# Fitting a nanobody to a Yersiniaceae membrane protein

The starting design is a 118-residue nanobody with no reliably predicted position on its target, a membrane protein from Yersiniaceae. All structures and outcomes here come from comparing computed models of the complex, and none is measured.

The target sequence, possibly a single domain of the protein: MPFFYLQIRKNHLTLKNLDSQKVVSGTANFSTERLLIGEFFIAEACLYPLVSQVLPGFINQLKRRCLRTHILIHAQEMLEGGVSQVEQRIMREFTVPSFPKGYHSLYAAPQTLSDDAVKRIILMGSETLLTAADLKI

The starting nanobody: QVQLQESGGGLVQPGGSLRLSCAASGFNFSDSINSWVRQAPGEGREWVSSIKDEGDYKYYADSVKGRFTIARDNVKNTLYLLMDSLKSDDTAVYYCARKEKPFNRPSWGQGTQVTVSS

The predicted pose of the binder on its target:
Amino acid sequence: MPFFYLQIRKNHLTLKNLDSQKVVSGTANFSTERLLIGEFFIAEACLYPLVSQVLPGFINQLKRRCLRTHILIHAQEMLEGGVSQVEQRIMREFTVPSFPKGYHSLYAAPQTLSDDAVKRIILMGSETLLTAADLKI
Amino acid sequence: QVQLQESGGGLVQPGGSLRLSCAASGFNFSDSINSWVRQAPGEGREWVSSIKDEGDYKYYADSVKGRFTIARDNVKNTLYLLMDSLKSDDTAVYYCARKEKPFNRPSWGQGTQVTVSS
């Protein structure tokens, strides 16, 4: 069951498969001045093709829809004042076409995490947004 | 009614053992990620151990590997943490957490205190 690390910066997505160590990134105009994910469908379209690049070539589209996955969704920018419930929901929802059987964890902090930290946050099982102040590394 | 309730904490000497329990109501632990998380005073939450799916996968923090064992009884709908060789650094409030499906609300119990001191 694969573990994924999705990093979100302004107009930039980085997706890592923690099992294979494969990393891919994409850019699109999904951020606005006020929202990290402002253009929801642009963000969806940016993420979707990245998934095929981090999965083994033998995983077809049908298997992908049934594949249970664990995903840390990590907002790294536009964190001033916190991340609202609406923003948290948007961050979960834009990933659904890409990871329809995905178990989501949300994290908001500027610093990129190590693979071990990502796995620990995913395995913690919290569905609420976590920040660096909430965790002991 | 409380959906998750931790119990089994207490005061124990270094090298001692405890079994923590987490009873669930209103849902089943099976087919989900179930976790133990701890928090010492003045610190953030620290992941301890997880069991997921049908119980085929068990995970432990490096600090507890070989000393703690996670288990789940699906008949009693109860999650356990068997703690052996306890150290003072294990002193914390221990919380049970679950992640059943991507769209469920997160759940934490009220916690059970474990104190390891001579």

Residues are numbered sequentially along each chain, without an antibody numbering scheme. All replacements are in the binder, whose binding loops are CDR1, CDR2 and CDR3.

## Tyr57 to Ser and Phe103 to Arg

Changing Tyr57 to Ser in CDR2 and Phe103 to Arg in CDR3 is predicted to leave the nanobody about as good a binder as before. Two aromatic side chains become polar, but neither design settles into a definite position, so contacts cannot be compared. The starting design is kept.

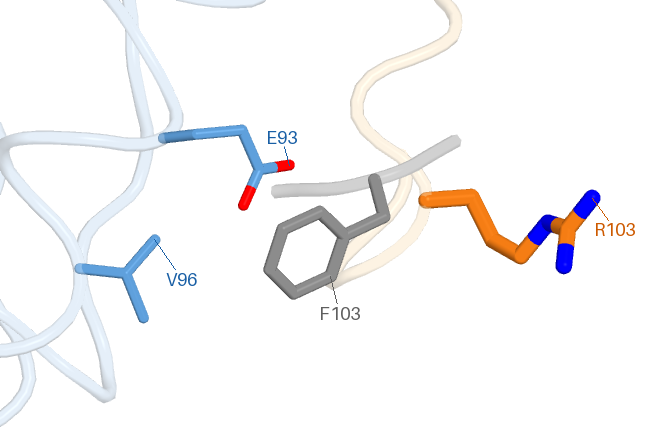
Phe103 to Arg near target Glu93 and Val96, with the old side chain gray, the new one orange and target residues blue. Throughout, dashed lines are the polar contacts of just the one model drawn; the description keeps to bonds found in a majority of the models.

## Lys52 to Ile and Lys101 to Leu

With Lys52 to Ile in CDR2 and Lys101 to Leu in CDR3, predicted affinity increases. The nanobody now takes a defined position. Its Leu101 rests against target Tyr103, while Ile52 grazes target Met1, His70 and Leu123. This largely nonpolar surface plausibly suits hydrocarbon side chains better than lysines, whose charges are costly to bury. Both replacements are carried forward, their separate contributions unknown.

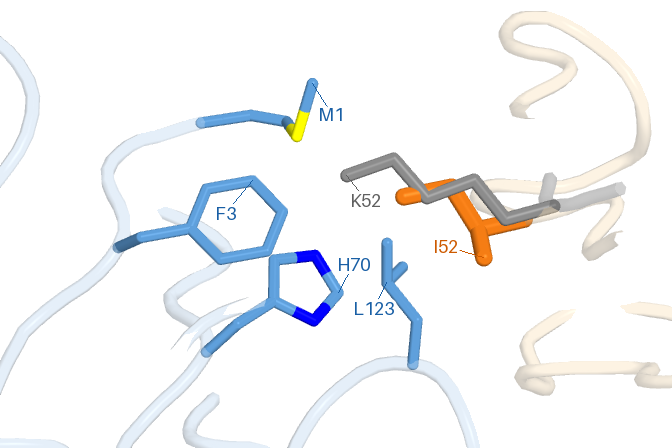
Lys52 to Ile beside target Met1, Phe3, His70 and Leu123.

## Glu54 to Met and Ala97 to Leu

Given Glu54 to Met in CDR2 and Ala97 to Leu in CDR3, the model expects diminished binding relative to the best design so far. Methionine cannot keep the salt bridge from Glu54 to target Arg68, and leucine may crowd the spot where Ala97 just reaches target Met124. The mutant has no dependable placement and is set aside.

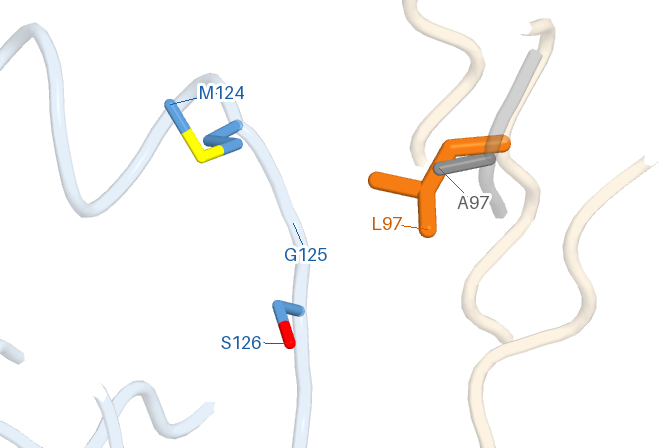
Ala97 to Leu beside target Met124, Gly125 and Ser126.

## Ile33 to Val and Pro106 to Leu

The mutant with Ile33 to Val in CDR1 and Pro106 to Leu in CDR3 is predicted to bind far worse. Ile33 lies against target His70, and valine offers less surface for that contact. Pro106 has no lasting contact, though its ring may shape the loop. Either change could explain why the binder's position becomes uncertain, and neither is kept.

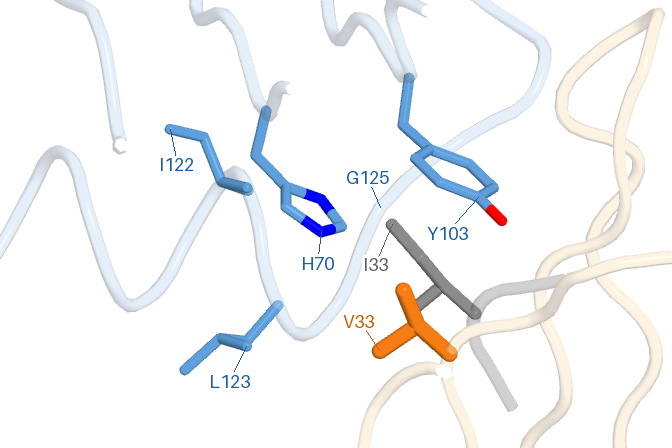
Ile33 to Val among target His70, Tyr103, Ile122 and Leu123.

## Ser32 to Ala and Phe103 to Val

Changing Ser32 to Ala in CDR1 and Phe103 to Val in CDR3 leaves a roughly equal binder in the model. Residue 32 skims target Tyr103 in both forms. Valine gives up the packing of binder Phe103 against target Arg92 and His104, which suggests that this contact contributes little. The best design so far is unchanged.

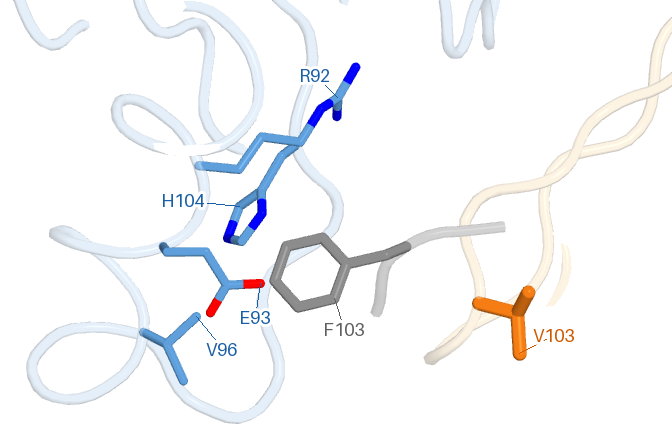
Phe103 to Val near target Arg92, Glu93, Val96 and His104.

## Lys99 to Asn and Arg105 to Asn

With Lys99 to Asn and Arg105 to Asn, both in CDR3, computed affinity falls sharply. Lys99 lies along target Tyr103 and Gly125, hydrogen bonding to target Ser105 and the backbone of His104 and Ser126. Binder Arg105 only brushes target Glu127. Asparagine may be too short to reach the lysine's partners, although the mutant cannot be placed well enough to tell. It is dropped.

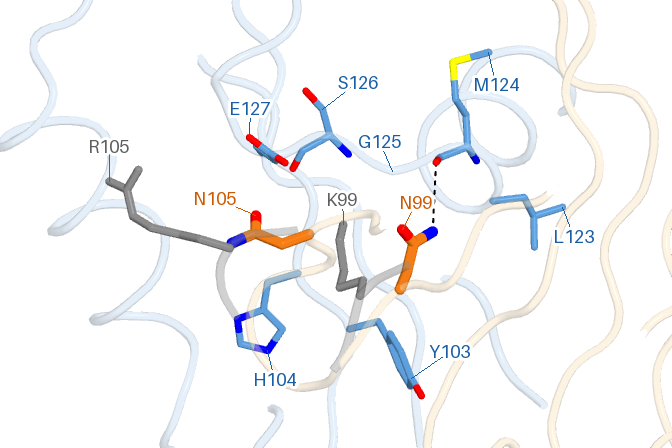
Lys99 to Asn and Arg105 to Asn, with target Tyr103, His104 and Leu123 through Glu127.

## Ser32 to Tyr and Arg105 to His

Given Ser32 to Tyr in CDR1 and Arg105 to His in CDR3, the model expects weaker binding. The new side chains keep the same glancing contacts, with target Tyr103 and Glu127 respectively. Elsewhere, binder Ser35 loses its packing against target Met124, so the cost may be indirect. Neither replacement is retained.

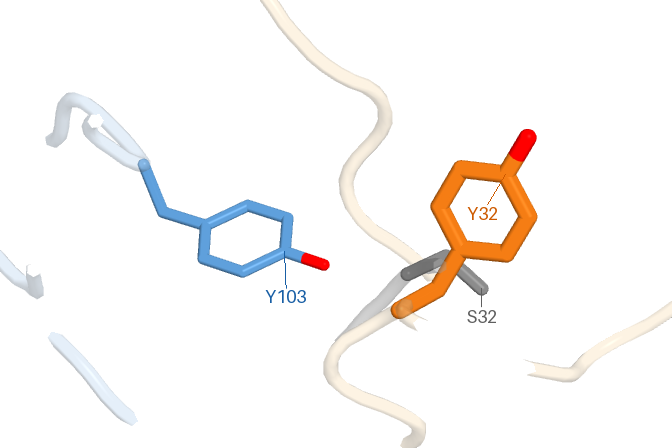
Ser32 to Tyr beside target Tyr103.

## Ser35 to Gly and Ser50 to Tyr

The mutant carrying Ser35 to Gly in CDR1 and Ser50 to Tyr in CDR2 is modelled as binding much worse. Both serines hydrogen bond to the backbone of target Leu123, with Ser35 also touching target Met124 and Ser50 lying against Leu123. Glycine lacks the hydroxyl, and tyrosine is probably too large for so close an approach. No clear binding position survives, and the serines stay.

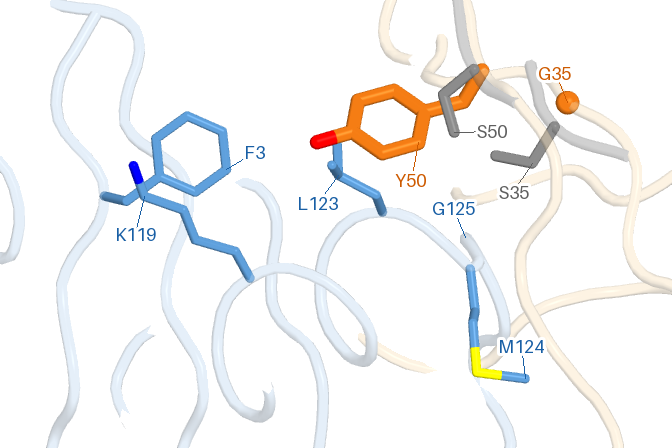
Ser50 to Tyr and Ser35 to Gly, laid onto the earlier design's pose, near target Phe3, Lys119, Leu123 and Met124.

## Lys99 to Asp and Glu100 to Asp

Changing Lys99 to Asp and Glu100 to Asp in CDR3 is predicted to give a far weaker binder. Glu100 only skirts target Tyr103 and Glu127, whereas Lys99 is hydrogen bonded into the site. A short, acidic residue 99 probably cannot replace those bonds and may be repelled by target Glu127. The mutant lacks a reliable placement and is discarded.

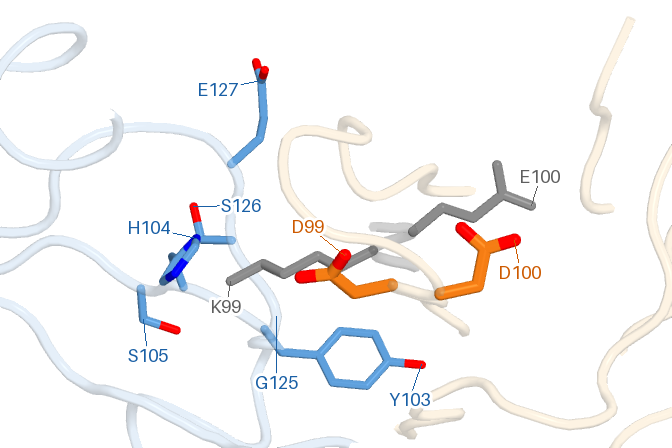
Lys99 to Asp and Glu100 to Asp, with target Tyr103 through Ser105 and Gly125 through Glu127.

## Pro102 to Glu and Pro106 to Phe

With Pro102 to Glu and Pro106 to Phe in CDR3, predicted affinity rises greatly. Neither proline holds a steady contact, nor does Glu102, but Phe106 spreads across target Gly125, Ser126 and Glu127. Meanwhile Ser35 slips off target Met124, and Lys99 loses its hold on target Ser105 and Gly125. The new aromatic contact, perhaps helped by a freer loop, appears to outweigh these losses. This becomes the best design so far.

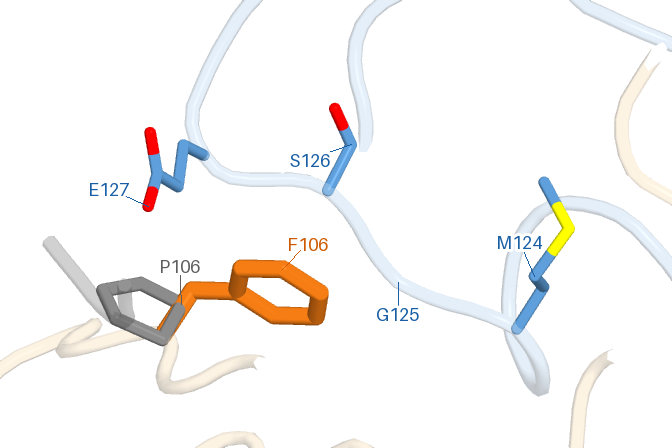
Pro106 to Phe beside target Met124 through Glu127.

## Tyr57 to Ser and Phe106 to Leu

Given Tyr57 to Ser in CDR2 and Phe106 to Leu in CDR3, the model expects greatly diminished binding. Residue 57 loses a faint contact with target Met1, and residue 106 leaves the target's Gly125 to Glu127 stretch for Met124 as the nanobody shifts.

Binder Ser35, Ile52 and Lys99 gain contacts with target Met124, Phe3 and Ile122 respectively. These apparently cannot offset losing the Asp31 salt bridge to target Arg68, the Ser35 hydrogen bond to target Leu123 and the Glu43 contact with target Lys136. The mutant is not kept.

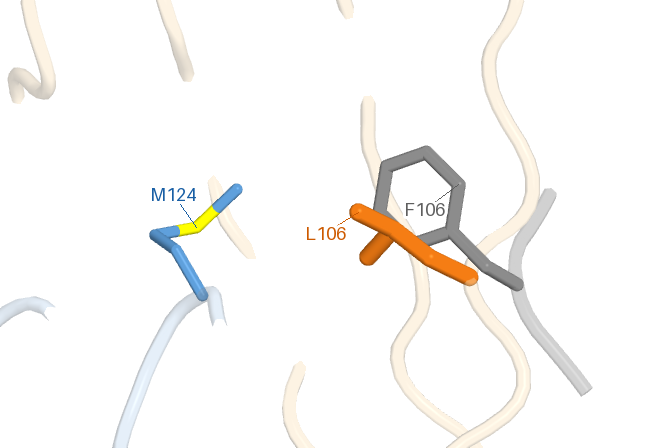
Phe106 to Leu near target Met124, with the old binder laid onto the new pose.

## Lys99 to Gln and Asn104 to Ala

The mutant with Lys99 to Gln and Asn104 to Ala in CDR3 is predicted to bind better. Lys99 by now bonds only to the backbone of target His104. Glutamine instead nestles against target Tyr103 and Gly125 and hydrogen bonds to the backbone of Ile122 and Leu123, a role suited to an amide that both donates and accepts.

Ala104 settles on target Tyr103, which Asn104 merely brushed. Hydrogen bonds also appear from binder Arg45 to target Ser126, and between the backbones of binder Leu101 and target Gly102. The replacements are carried forward together.

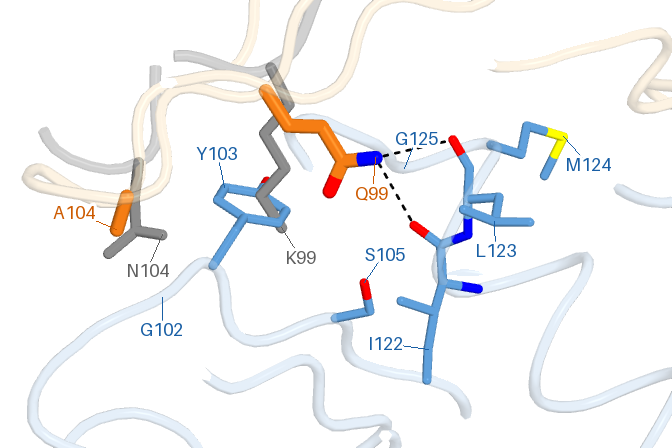
Lys99 to Gln and Asn104 to Ala, with target Gly102, Tyr103 and Ile122 through Gly125.

## Asn28 to Thr and Asn34 to Met

Changing Asn28 to Thr and Asn34 to Met in CDR1 is expected to leave a much weaker binder. Neither asparagine touches the target consistently, yet the mutant loses its defined position. The contacts do not explain this, though a change in loop shape is possible. Both asparagines stay.

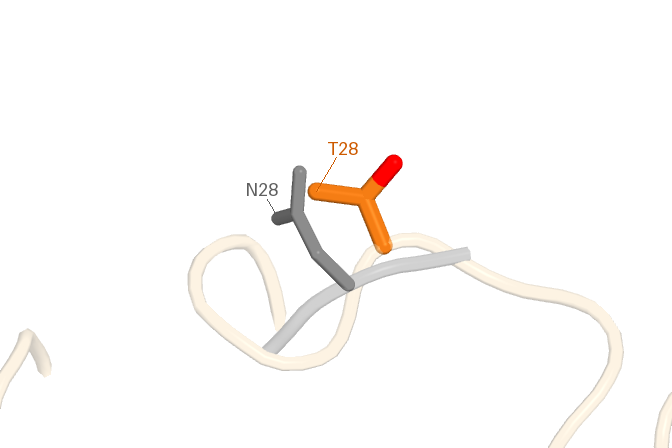
Asn28 to Thr, with no target residue close enough to be drawn.

## Glu54 to Trp and Gln99 to Phe

With Glu54 to Trp in CDR2 and Gln99 to Phe in CDR3, modelled affinity drops steeply. Residue 54 now has no stable contact in either form. Phe99 meets target His70, Gly102 and Tyr103, but its ring cannot reproduce the glutamine's hydrogen bonds. The bonds from Arg45 to target Ser126 and from Leu101 to target Gly102 also vanish. Packing seems a poor substitute here, and the mutant is dropped.

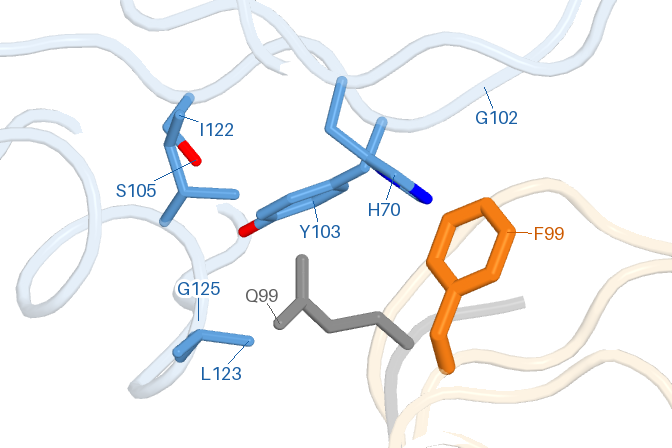
Gln99 to Phe among target His70, Gly102, Tyr103, Ile122 and Leu123.

## Gln99 to Arg and Phe106 to Leu

Given Gln99 to Arg and Phe106 to Leu in CDR3, the model expects much poorer binding. Arg99 stays on target Tyr103 but bonds to the backbone of His104 and Ser126 in place of Ile122 and Leu123. Leu106 still covers target Gly125 through Glu127 and adds a backbone hydrogen bond to Glu127, but lacks the contact Phe106 now makes with target Tyr103. Binder Arg45 and Leu101 again lose their bonds to target Ser126 and Gly102, suggesting a less snug fit. Neither replacement is kept.

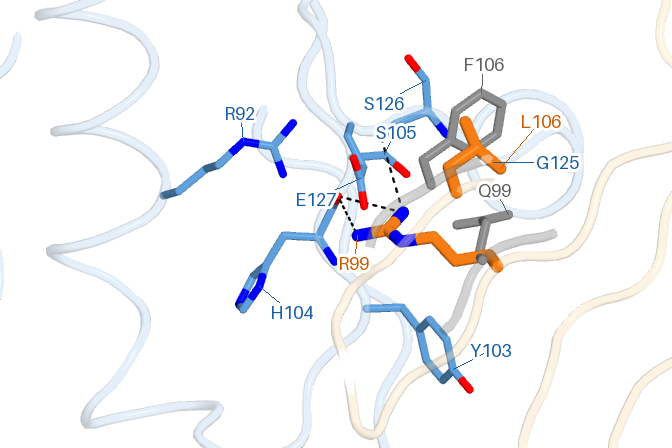
Gln99 to Arg and Phe106 to Leu, with target Tyr103, His104 and Gly125 through Glu127.

## Ser50 to Trp and Tyr59 to Glu

The mutant bearing Ser50 to Trp and Tyr59 to Glu in CDR2 is computed to bind far worse. Both original residues press against target Leu123, and Ser50 also bonds to its backbone. Tryptophan, like tyrosine earlier, probably overfills position 50, while glutamate brings charge to a nonpolar contact. The mutant finds no convincing position and is set aside.

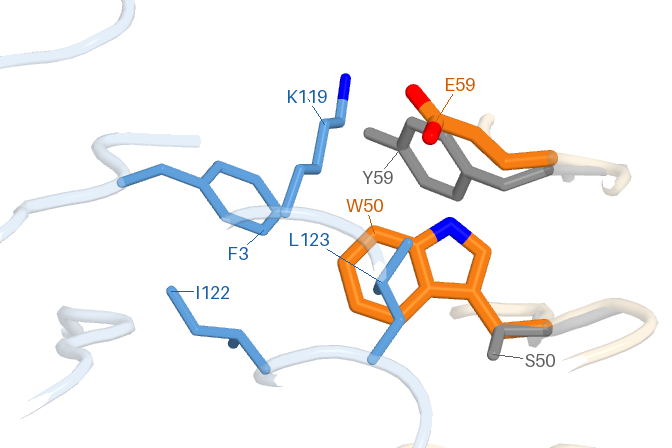
Ser50 to Trp and Tyr59 to Glu, laid onto the earlier design's pose, near target Phe3, Lys119, Ile122 and Leu123.

## Tyr59 to Gln and Ala104 to Trp

Changing Tyr59 to Gln in CDR2 and Ala104 to Trp in CDR3 is predicted to leave a weaker binder. Gln59 still meets target Leu123. Trp104 trades target Tyr103 for Arg92, Val96 and His104, hydrogen bonding to His104 and the Gly102 backbone. These additions may not repay leaving Tyr103, or glutamine may cover Leu123 less well than a ring does. The mutant is not adopted.

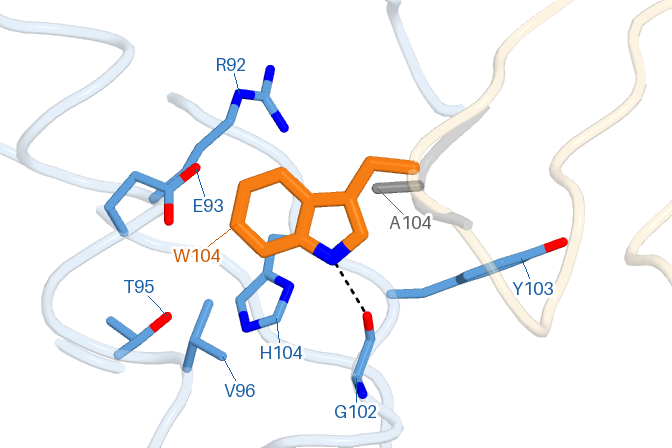
Ala104 to Trp among target Arg92, Val96, Gly102, Tyr103 and His104.

## The resulting design

The best design overall combines Lys52 to Ile, Lys99 to Gln, Lys101 to Leu, Pro102 to Glu, Asn104 to Ala and Pro106 to Phe. It is predicted to bind far better than the start, and its interface is modelled with moderate confidence.

Its sequence: QVQLQESGGGLVQPGGSLRLSCAASGFNFSDSINSWVRQAPGEGREWVSSIIDEGDYKYYADSVKGRFTIARDNVKNTLYLLMDSLKSDDTAVYYCARQELEFARFSWGQGTQVTVSS

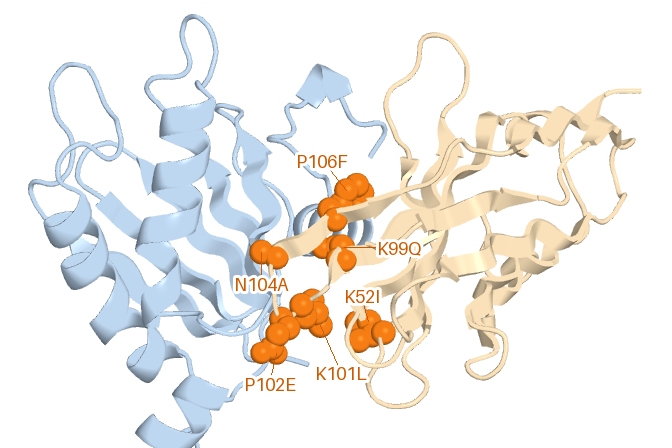
The final complex, with the target pale blue, the binder pale orange and side chains that differ from the start as orange spheres.

## What this target asks of a binder

The predictions favor a binder that covers target Leu123 and Met124 while hydrogen bonding to the backbone there. Hydrophobic or aromatic side chains provide the cover: Val37 and Trp47 in the framework, Ile52 and Tyr59 in CDR2. The small, polar Ser35 and Ser50 and the neutral Gln99 supply the bonds.

In CDR3 they favor an aliphatic Leu101 against target Arg68, His70 and Gly102, a small Ala104 on target Tyr103, and an aromatic Phe106 across target Tyr103 and Gly125 through Glu127. Binder Ile33 adds packing on target His70, and Arg45 bonds to target Ser126, Asp134 and Lys136. Acidic residues meet the surrounding positive charges: Asp31 and Asp53 pair with target Arg68, Glu43 with target Lys136, and Glu102, in this design, with target Lys101.

Because replacements come in pairs, single-position preferences remain inferences. With that caution, the predictions argue against lysines at binder positions 52 and 101, bulky rings at 50, leucine at 106, and short, charged or aromatic substitutes for Gln99. They also favor leaving Asn28 and Asn34 in place, even though neither holds a steady contact with the target.